The target is an HTH araC/xylS-type domain-containing protein from bacteria.

Target sequence: MDGIAIGTDVVGEGKGAGRHPDSKLDGQAPTPTSGLPQARLQRVTQHIQSNLHRGLPLAELSAVVNMSPYHFARLFKRSTSVPPHRFVVRQRIDAAATLLTDPEWSIQAIAKAVGFRRASHFTNTFRRITGATPSVYRNRRRGK

Starting nanobody, numbered sequentially rather than by an antibody scheme: EVQLVESGGGLVQAGGSLRLSCVASGIEFNQVAMAWYRQPPGNERDWVATIVGYLKIYADSVKGRFTVSRDNAKNTLYLQMNSLEPEDTATYYCWDPERRIWGQGTLVTVSS

The predicted pose of the binder on its target:
């Protein structure tokens, strides 16, 4: 139930992120407050990066920075250009790519370690983001 | 030449603690995965812990007792080992998977 599942039975990422089309003109707010303050952004991104192995529901992330889930998701997207759930997936795939350099780790073990419940979902997501399956990615980095 | 040098091993009684260090020379440390492995006497190397950025991953046998960390300014990887058990007796190695380099190892002996 917990973990990376994007979509149906997943983290409490309802429709709170970014239904607002955001082509705003830049002349309105000259200061850096259009997204999360930097200290809060750092706290929540470190929390995400430290906890990739398990589910990270929106309510938990917003509580790290003491905000409501909807407000947090909107400001996070402004700061990072992606909603929180996509940021989490990106971080998981980046960590997995690094773990693939260690031949002692099976693809299945890597998927579990970075928070995927199903190896097939991990493989598909990894290919979508990196352009190669985990196996092909590993072989290209080692075969050279 | 690039080297990994472990230290901090020794003899300790069950329930005790040790902190292992692995110092990397000739490389910049801050961007790689690093891992700890151990080889019990007469057995193959077993994975202990891995650090990737802020992500710390542990073997089930050491969760809650061991903590991996690193200090990039000192090019040093650490393993804090608490609540040691006789089954933790092994030679401990740090591992750089990107460069495929093992350290020379440091012996930890846990007496009952």
């Amino acid at each position: 139930m917990d973990g990376i599942a994007i979509g149906t039975d997943v983290v409490g990422e309802g429709k709170g992120a970014g239904r607002h089309p955001d082509s705003k003109l830049d002349g309105q707010a000259p200061t850096p407050t259009s997204g999360l303050p930097q200290a809060r952004l750092q706290r929540v991104t470190q929390h995400i990066q430290s906890n990739l192995h398990r589910g990270l529901p929106l309510a938990e992330l917003s509580a790290v920075v003491n905000m409501s889930p909807y407000h947090f998701a909107r400001l996070f997207k402004r700061s990072t250009s992606v909603p929180p759930h996509r940021f989490v997936v990106r971080q998981r795939i980046d960590a997995a790519a690094t773990l693939l350099t260690d031949p002692e780790w099976s693809i299945q073990a890597i998927a579990k370690a970075v928070g995927f419940r199903r190896a097939s979902h991990f493989t598909n997501t990894f290919r979508r983001i990196t352009g190669a399956t985990p196996s092909v990615y590993r072989n290209r980095r080692r075969g050279k | 030449e690039v080297q990994l040098v472990e230290s901090g091993g020794g003899l300790v009684q069950a329930g005790g603690s040790l902190r292992l260090s692995c110092v990397a020379s000739g490389i910049e440390f801050n961007q790689v995965a690093m891992a700890w492995y151990r080889q019990p006497p007469g057995n193959e190397r077993d994975w202990v812990a891995t650090i990737v950025g802020y992500l710390k991953i542990y073997a089930d046998s050491v969760k809650g007792r061991f903590t991996v960390s690193r200090d990039n300014a000192k090019n040093t990887l650490y393993l804090q080992m608490n609540s040691l058990e006789p089954e933790d007796t092994a030679t401990y190695y740090c591992w750089d998977p990107e460069r495929r380099i093992w350290g020379q190892g440091t012996l930890v002996t846990v007496s009952s």

All structures and binding effects here are computed, and it would take experiments to confirm them.

## Round 1: Glu98Gln

Glu98Gln, in the binder's CDR3, gives a predicted gain and becomes the baseline. The glutamate forms a salt bridge with target Arg141, whereas the glutamine gives that up and only grazes target Thr101. The contacts do not explain the improvement, although an exposed salt bridge often contributes little once the cost of taking its charges out of water is paid.

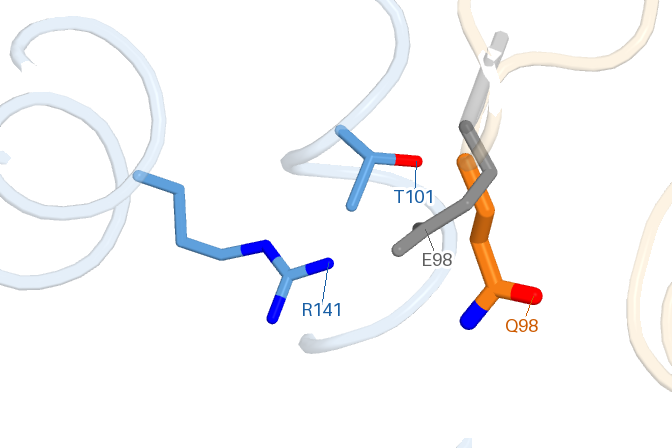
Glu98Gln, with the old side chain in gray, the new one in orange, and target Thr101 and Arg141 in blue. Each close-up shows one of several predicted models, with close polar atoms joined by dashes; a bond that most other predictions lack is treated as absent in the text.

## Round 2: Arg100Thr

Arg100Thr, also in CDR3, is expected to make a much weaker binder, so the baseline stands. The arginine lies against target Arg142, bringing like charges together. Threonine would remove that repulsion, yet the variant cannot be placed reliably on the target. The long side chain may contribute more than its charge costs.

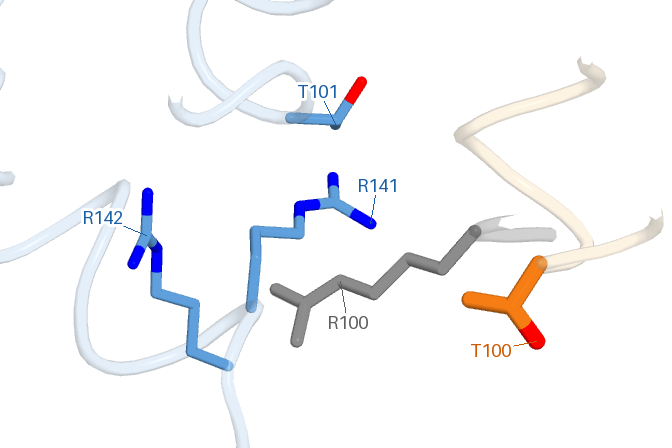
Arg100Thr, shown with target Thr101, Arg141 and Arg142.

## Round 3: Arg100Tyr

Arg100Tyr brings a large predicted loss and is dropped. Tyrosine has much more surface than threonine to offer target Arg142, but again no dependable binding geometry emerges. Bulk alone apparently cannot replace the reach, flexibility or hydrogen-bond donors of the binder's arginine.

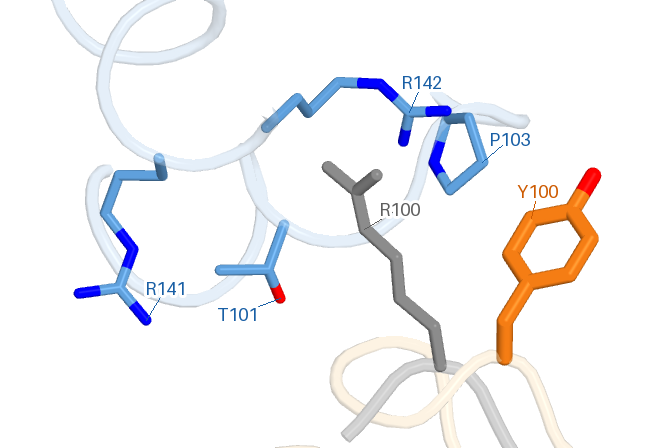
Arg100Tyr, shown with target Thr101, Pro103, Arg141 and Arg142.

## Round 4: Thr50Asp

With Thr50Asp in CDR2, the design is expected to be a far weaker binder, and threonine stays. It sits at the edge of target Leu99 and Trp105, touching them lightly, while the aspartate variant has no well-defined position on the target. A plausible reading is that a carboxylate is costly so near these hydrophobic side chains, which would shield it from water without offering it a counter-charge.

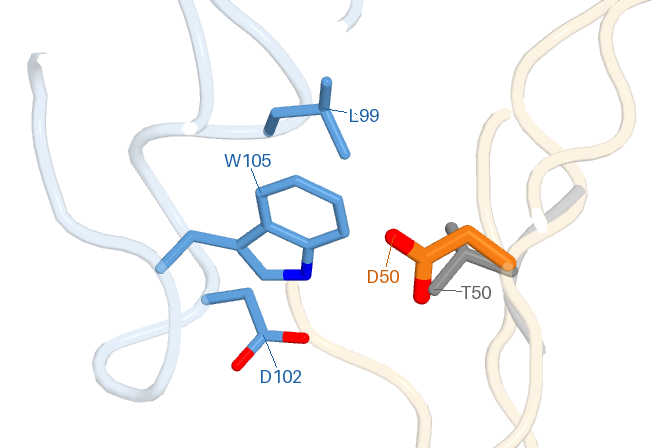
Thr50Asp superimposed on the baseline's pose, with target Leu99, Asp102 and Trp105.

## Round 5: Tyr54Phe

Tyr54Phe, in CDR2, leaves predicted binding essentially unchanged and is not adopted. The tyrosine rests on Gln46, Gln49 and Ser50 of a target helix, and phenylalanine keeps the contacts with the glutamines. Elsewhere, binder Tyr37 loses its hydrogen bond to target Asp102. The hydroxyl at position 54 seems dispensable, even against this polar surface.

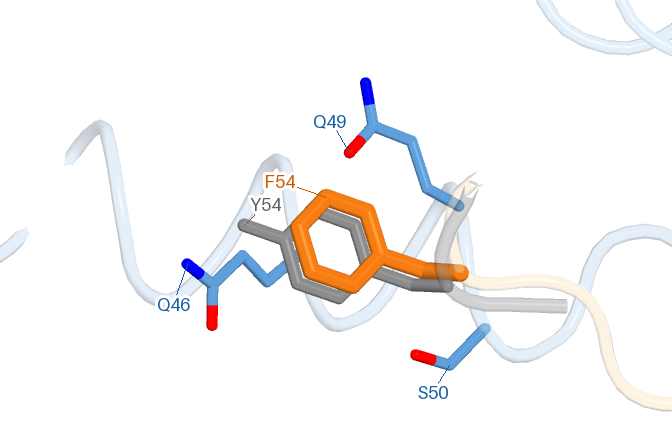
Tyr54Phe beside target Gln46, Gln49 and Ser50.

## Round 6: Ala33Ser/Tyr54Gly/Ile57Glu

The combination Ala33Ser/Tyr54Gly/Ile57Glu produces a large predicted loss and is discarded. In the baseline, Ala33 of CDR1 brushes target Thr98, binder Tyr54 covers the helix around target Gln49, and Ile57 of CDR2 presses against target Leu99 and Trp105. The variant yields no trustworthy complex. Putting a charge on the hydrophobic patch and removing the side chain at 54 are both reasonable suspects, but the effects of the substitutions cannot be separated.

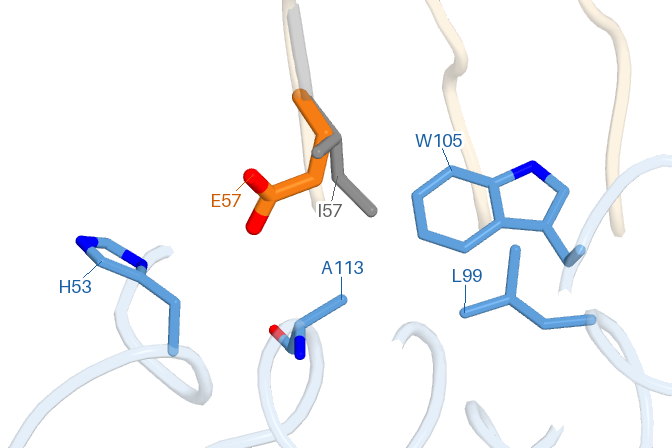
Ile57Glu superimposed on the baseline's pose, with target His53, Leu99, Trp105 and Ala113.

## Round 7: Leu55Ser

Leu55Ser is expected to weaken binding sharply, so the leucine is kept. This CDR2 residue makes only glancing contacts with target Gln49, Ser50, Leu52, His53 and Ala113, yet with serine the binder's placement becomes uncertain. Perhaps those light touches add up, with leucine covering a stretch of surface that a small polar residue would leave open.

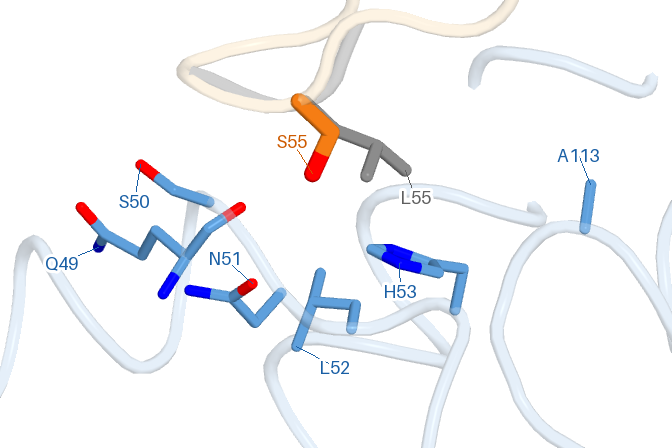
Leu55Ser superimposed on the baseline's pose, with target Gln49, Ser50, Leu52, His53 and Ala113.

## Round 8: Tyr54Leu

Tyr54Leu is expected to make a stronger binder and joins Gln98 in the baseline. Leucine lies against target Gln46, Gln49 and Ser50, just as tyrosine does, so the site does not need an aromatic ring. With the partners unchanged, the likely difference is fit: a compact aliphatic group may settle better against the methylene groups of the glutamines.

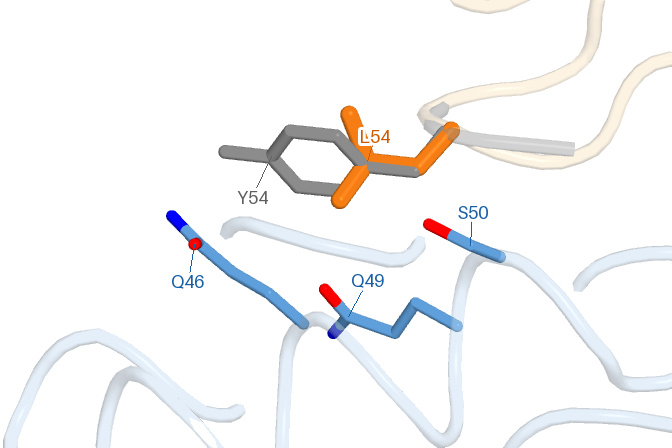
Tyr54Leu beside target Gln46, Gln49 and Ser50.

## Round 9: Leu54Ile

A large predicted loss follows from Leu54Ile, and leucine remains. Isoleucine still meets target Gln46 and Gln49 but no longer rests on Ser50, a small change in contacts for so large an effect. Since the residues are isomers, shape is the probable cause. Branching at the beta carbon puts bulk next to the backbone and may suit this part of the loop poorly.

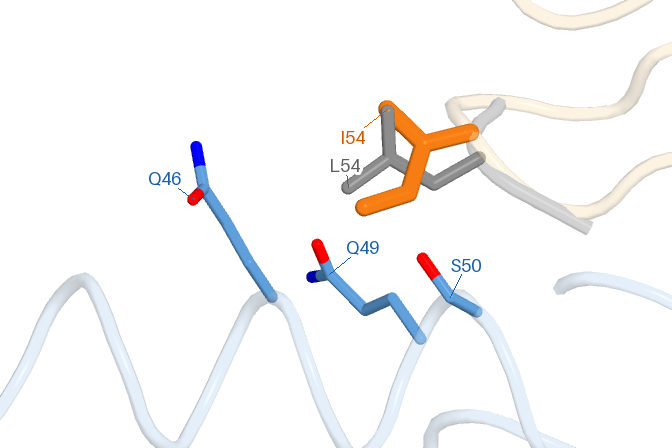
Leu54Ile beside target Gln46, Gln49 and Ser50.

## Round 10: Gly53Asn/Pro97Leu

Gly53Asn/Pro97Leu yields a predicted gain, and both substitutions are carried forward. Position 53, in CDR2, has no lasting contact with the target as either residue. In CDR3, leucine sits against target Asp102 as the proline does, and binder Arg100 gains a hydrogen bond to the backbone of target Thr101. Replacing proline frees a backbone NH and could let the loop adjust, but Asn53 might also help by shaping CDR2, so neither can take sole credit.

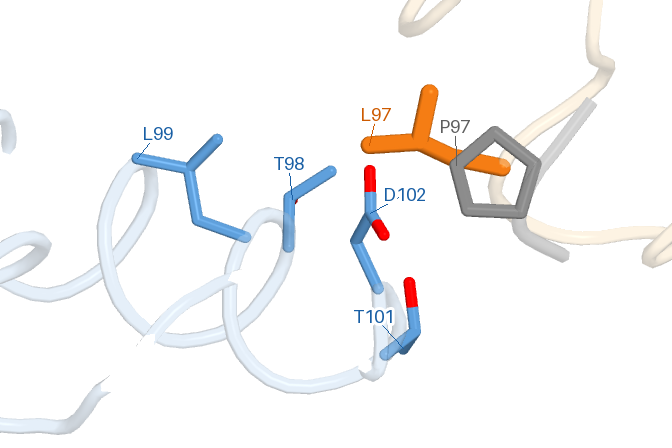
Pro97Leu, shown with target Thr98, Leu99, Thr101 and Asp102.

## Round 11: Ile57Leu

With Ile57Leu the design is expected to be a stronger binder, and it becomes the baseline. Both side chains contact the hydrophobic patch formed by target Leu99, Trp105 and Ala113. Moving the branch one carbon outward presumably lets the same amount of hydrocarbon fit the patch more closely.

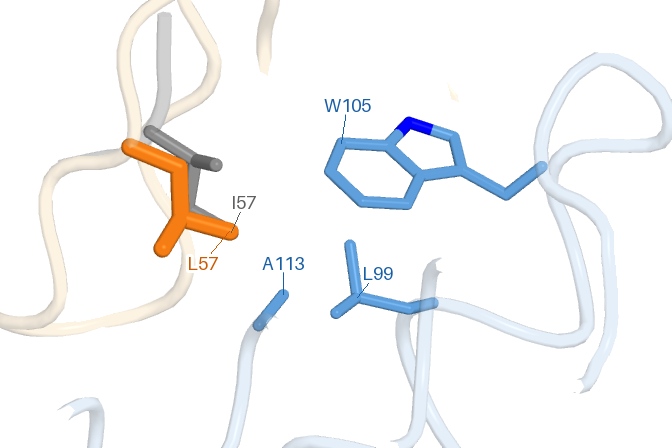
Ile57Leu beside target Leu99, Trp105 and Ala113.

## Round 12: Thr50Gly

Thr50Gly causes a large predicted loss and is not kept. The threonine's light contacts with target Leu99 and Trp105 disappear, as does the hydrogen bond from binder Arg100 to the backbone of target Thr101. Glycine adds no charge, so charge cannot be the whole story at this position. Taken with the aspartate result, this suggests that threonine fills space or supports the conformation of CDR2.

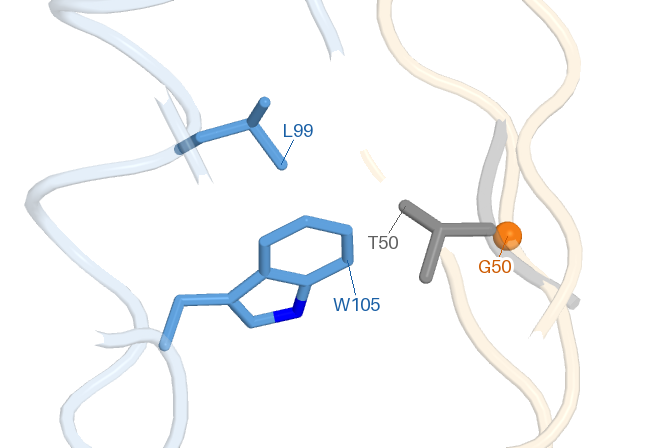
Thr50Gly, shown with target Leu99 and Trp105.

## Round 13: Val52Met

Val52Met, in CDR2, is expected to give a weaker binder, leaving the baseline as it is. Methionine keeps valine's contacts with target Thr98 and Leu99. Over in CDR3, however, binder Arg100 loses its hydrogen bond to target Thr101 and moves away from target Arg142. The longer side chain may shift how the nanobody sits, with consequences beyond its own site.

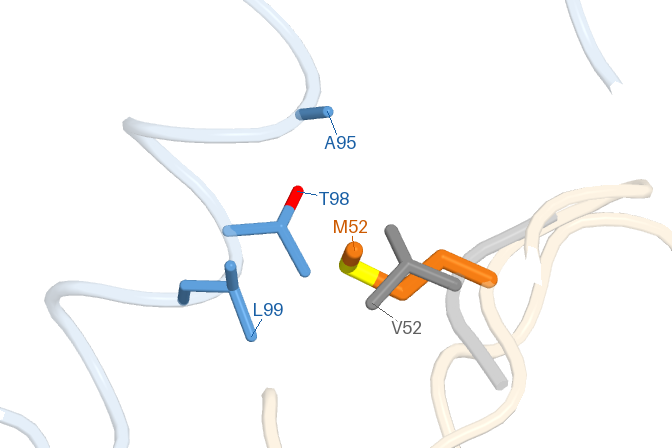
Val52Met beside target Ala95, Thr98 and Leu99.

## Round 14: Leu54Phe/Arg100Lys

The pair Leu54Phe/Arg100Lys comes out as a predicted loss and is set aside. Phenylalanine covers target Gln46, Gln49 and Ser50 as leucine does. Lysine only skims target Thr101, lacking both arginine's hydrogen bond to that backbone and its close approach to target Arg142. Either substitution could be responsible, since rounds 5 and 8 already imply that phenylalanine is less suitable than leucine at 54.

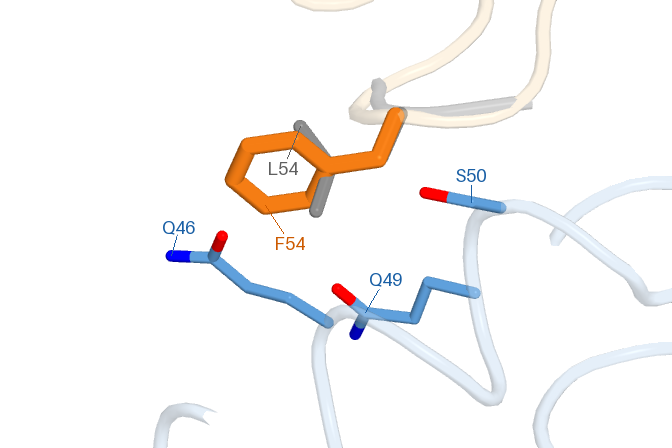
Leu54Phe beside target Gln46, Gln49 and Ser50.

## Round 15: Phe29Val/Met34Leu/Trp95Phe

Phe29Val/Met34Leu/Trp95Phe gives a predicted gain, and all three enter the baseline. Positions 29 and 34, in CDR1, make no persistent contact with the target before or after, and position 95, in CDR3, stays in marginal contact with target Asp102. The visible change is that binder Gln98 now leans on target Thr98. Repacking within the nanobody may present CDR3 more favorably, though the gain cannot be assigned to any one substitution.

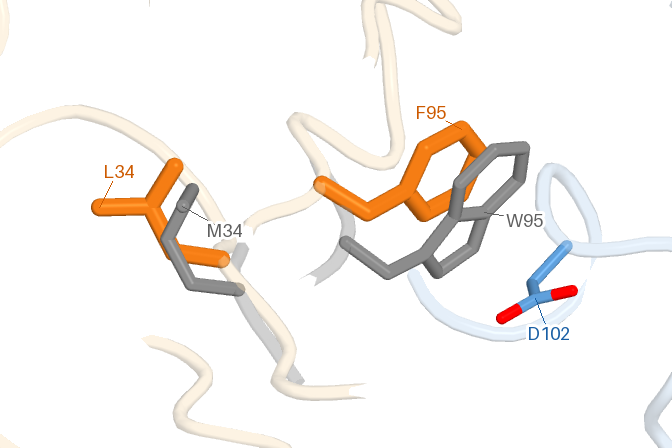
Trp95Phe and Met34Leu, shown with target Asp102.

## Round 16: Val52Thr

Val52Thr is expected to make a much weaker binder, and valine is retained. Valine nestles against target Ala95, Thr98 and Leu99, while the threonine variant finds no convincing bound arrangement. The side chains are nearly the same shape, with a hydroxyl in place of a methyl, so the likely penalty is burying a polar group against a largely nonpolar surface.

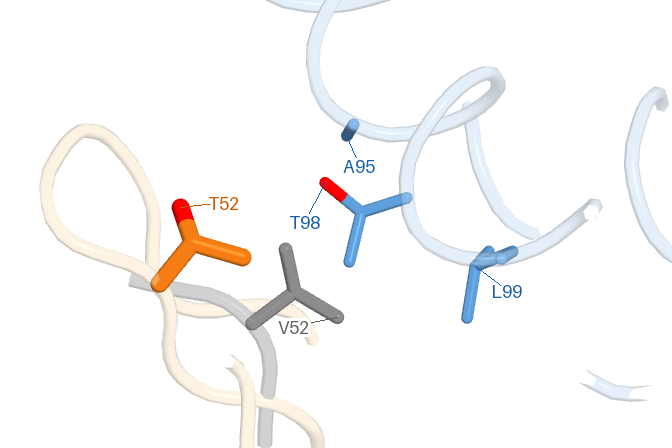
Val52Thr, shown with target Ala95, Thr98 and Leu99.

## The final design

The best design is the baseline from round 15, which carries Phe29Val/Met34Leu/Gly53Asn/Tyr54Leu/Ile57Leu/Trp95Phe/Pro97Leu/Glu98Gln. It is expected to be a far stronger binder than the starting nanobody, and its interface is modelled with confidence.

Final sequence: EVQLVESGGGLVQAGGSLRLSCVASGIEVNQVALAWYRQPPGNERDWVATIVNLLKLYADSVKGRFTVSRDNAKNTLYLQMNSLEPEDTATYYCFDLQRRIWGQGTLVTVSS

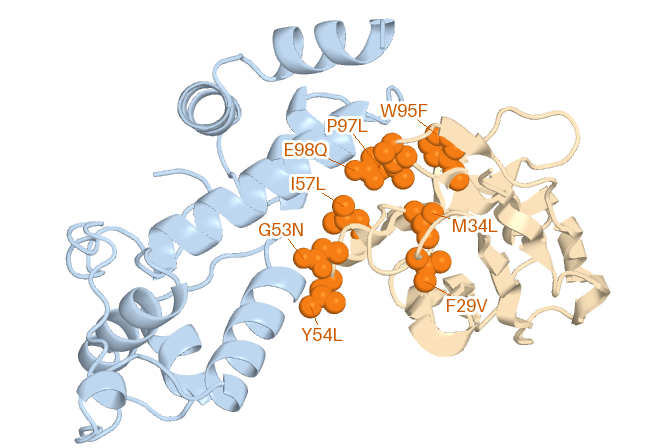
The final complex, with the target in pale blue, the binder in pale orange, and side chains that differ from the start as orange spheres.

## What this target wants from a binder

The predictions favor a CDR2 face of medium-sized aliphatic side chains. Binder Val52 sits on target Ala95, Thr98 and Leu99, and binder Leu57 covers target Leu99, Trp105 and Ala113. Binder Leu54 lies along target Gln46, Gln49 and Ser50, with its neighbor Leu55 on target Leu52 and His53. Shape appears to matter along with hydrophobicity: leucine is preferred to isoleucine at both 54 and 57, and valine to methionine at 52. Threonine is favored at 50 despite its slight contacts.

In CDR3, the predictions favor keeping Arg100, which ends up hydrogen-bonded to the backbone of target Thr101, and placing neutral glutamine rather than glutamate at 98. Binder Leu97 contacts target Leu99 and Asp102 and makes a backbone hydrogen bond to target Thr101, though it was never tested alone. The framework also takes part through positions that were never varied: binder Tyr37 hydrogen-bonds to target Asp102 and touches Glu104, and binder Trp47 rests on target Trp105.

The changes to avoid, going by these predictions, are small polar residues at 52 or 55, aspartate or glycine at 50, and isoleucine at 54. They also argue against replacing binder Arg100 merely because it lies near a positive charge on the target.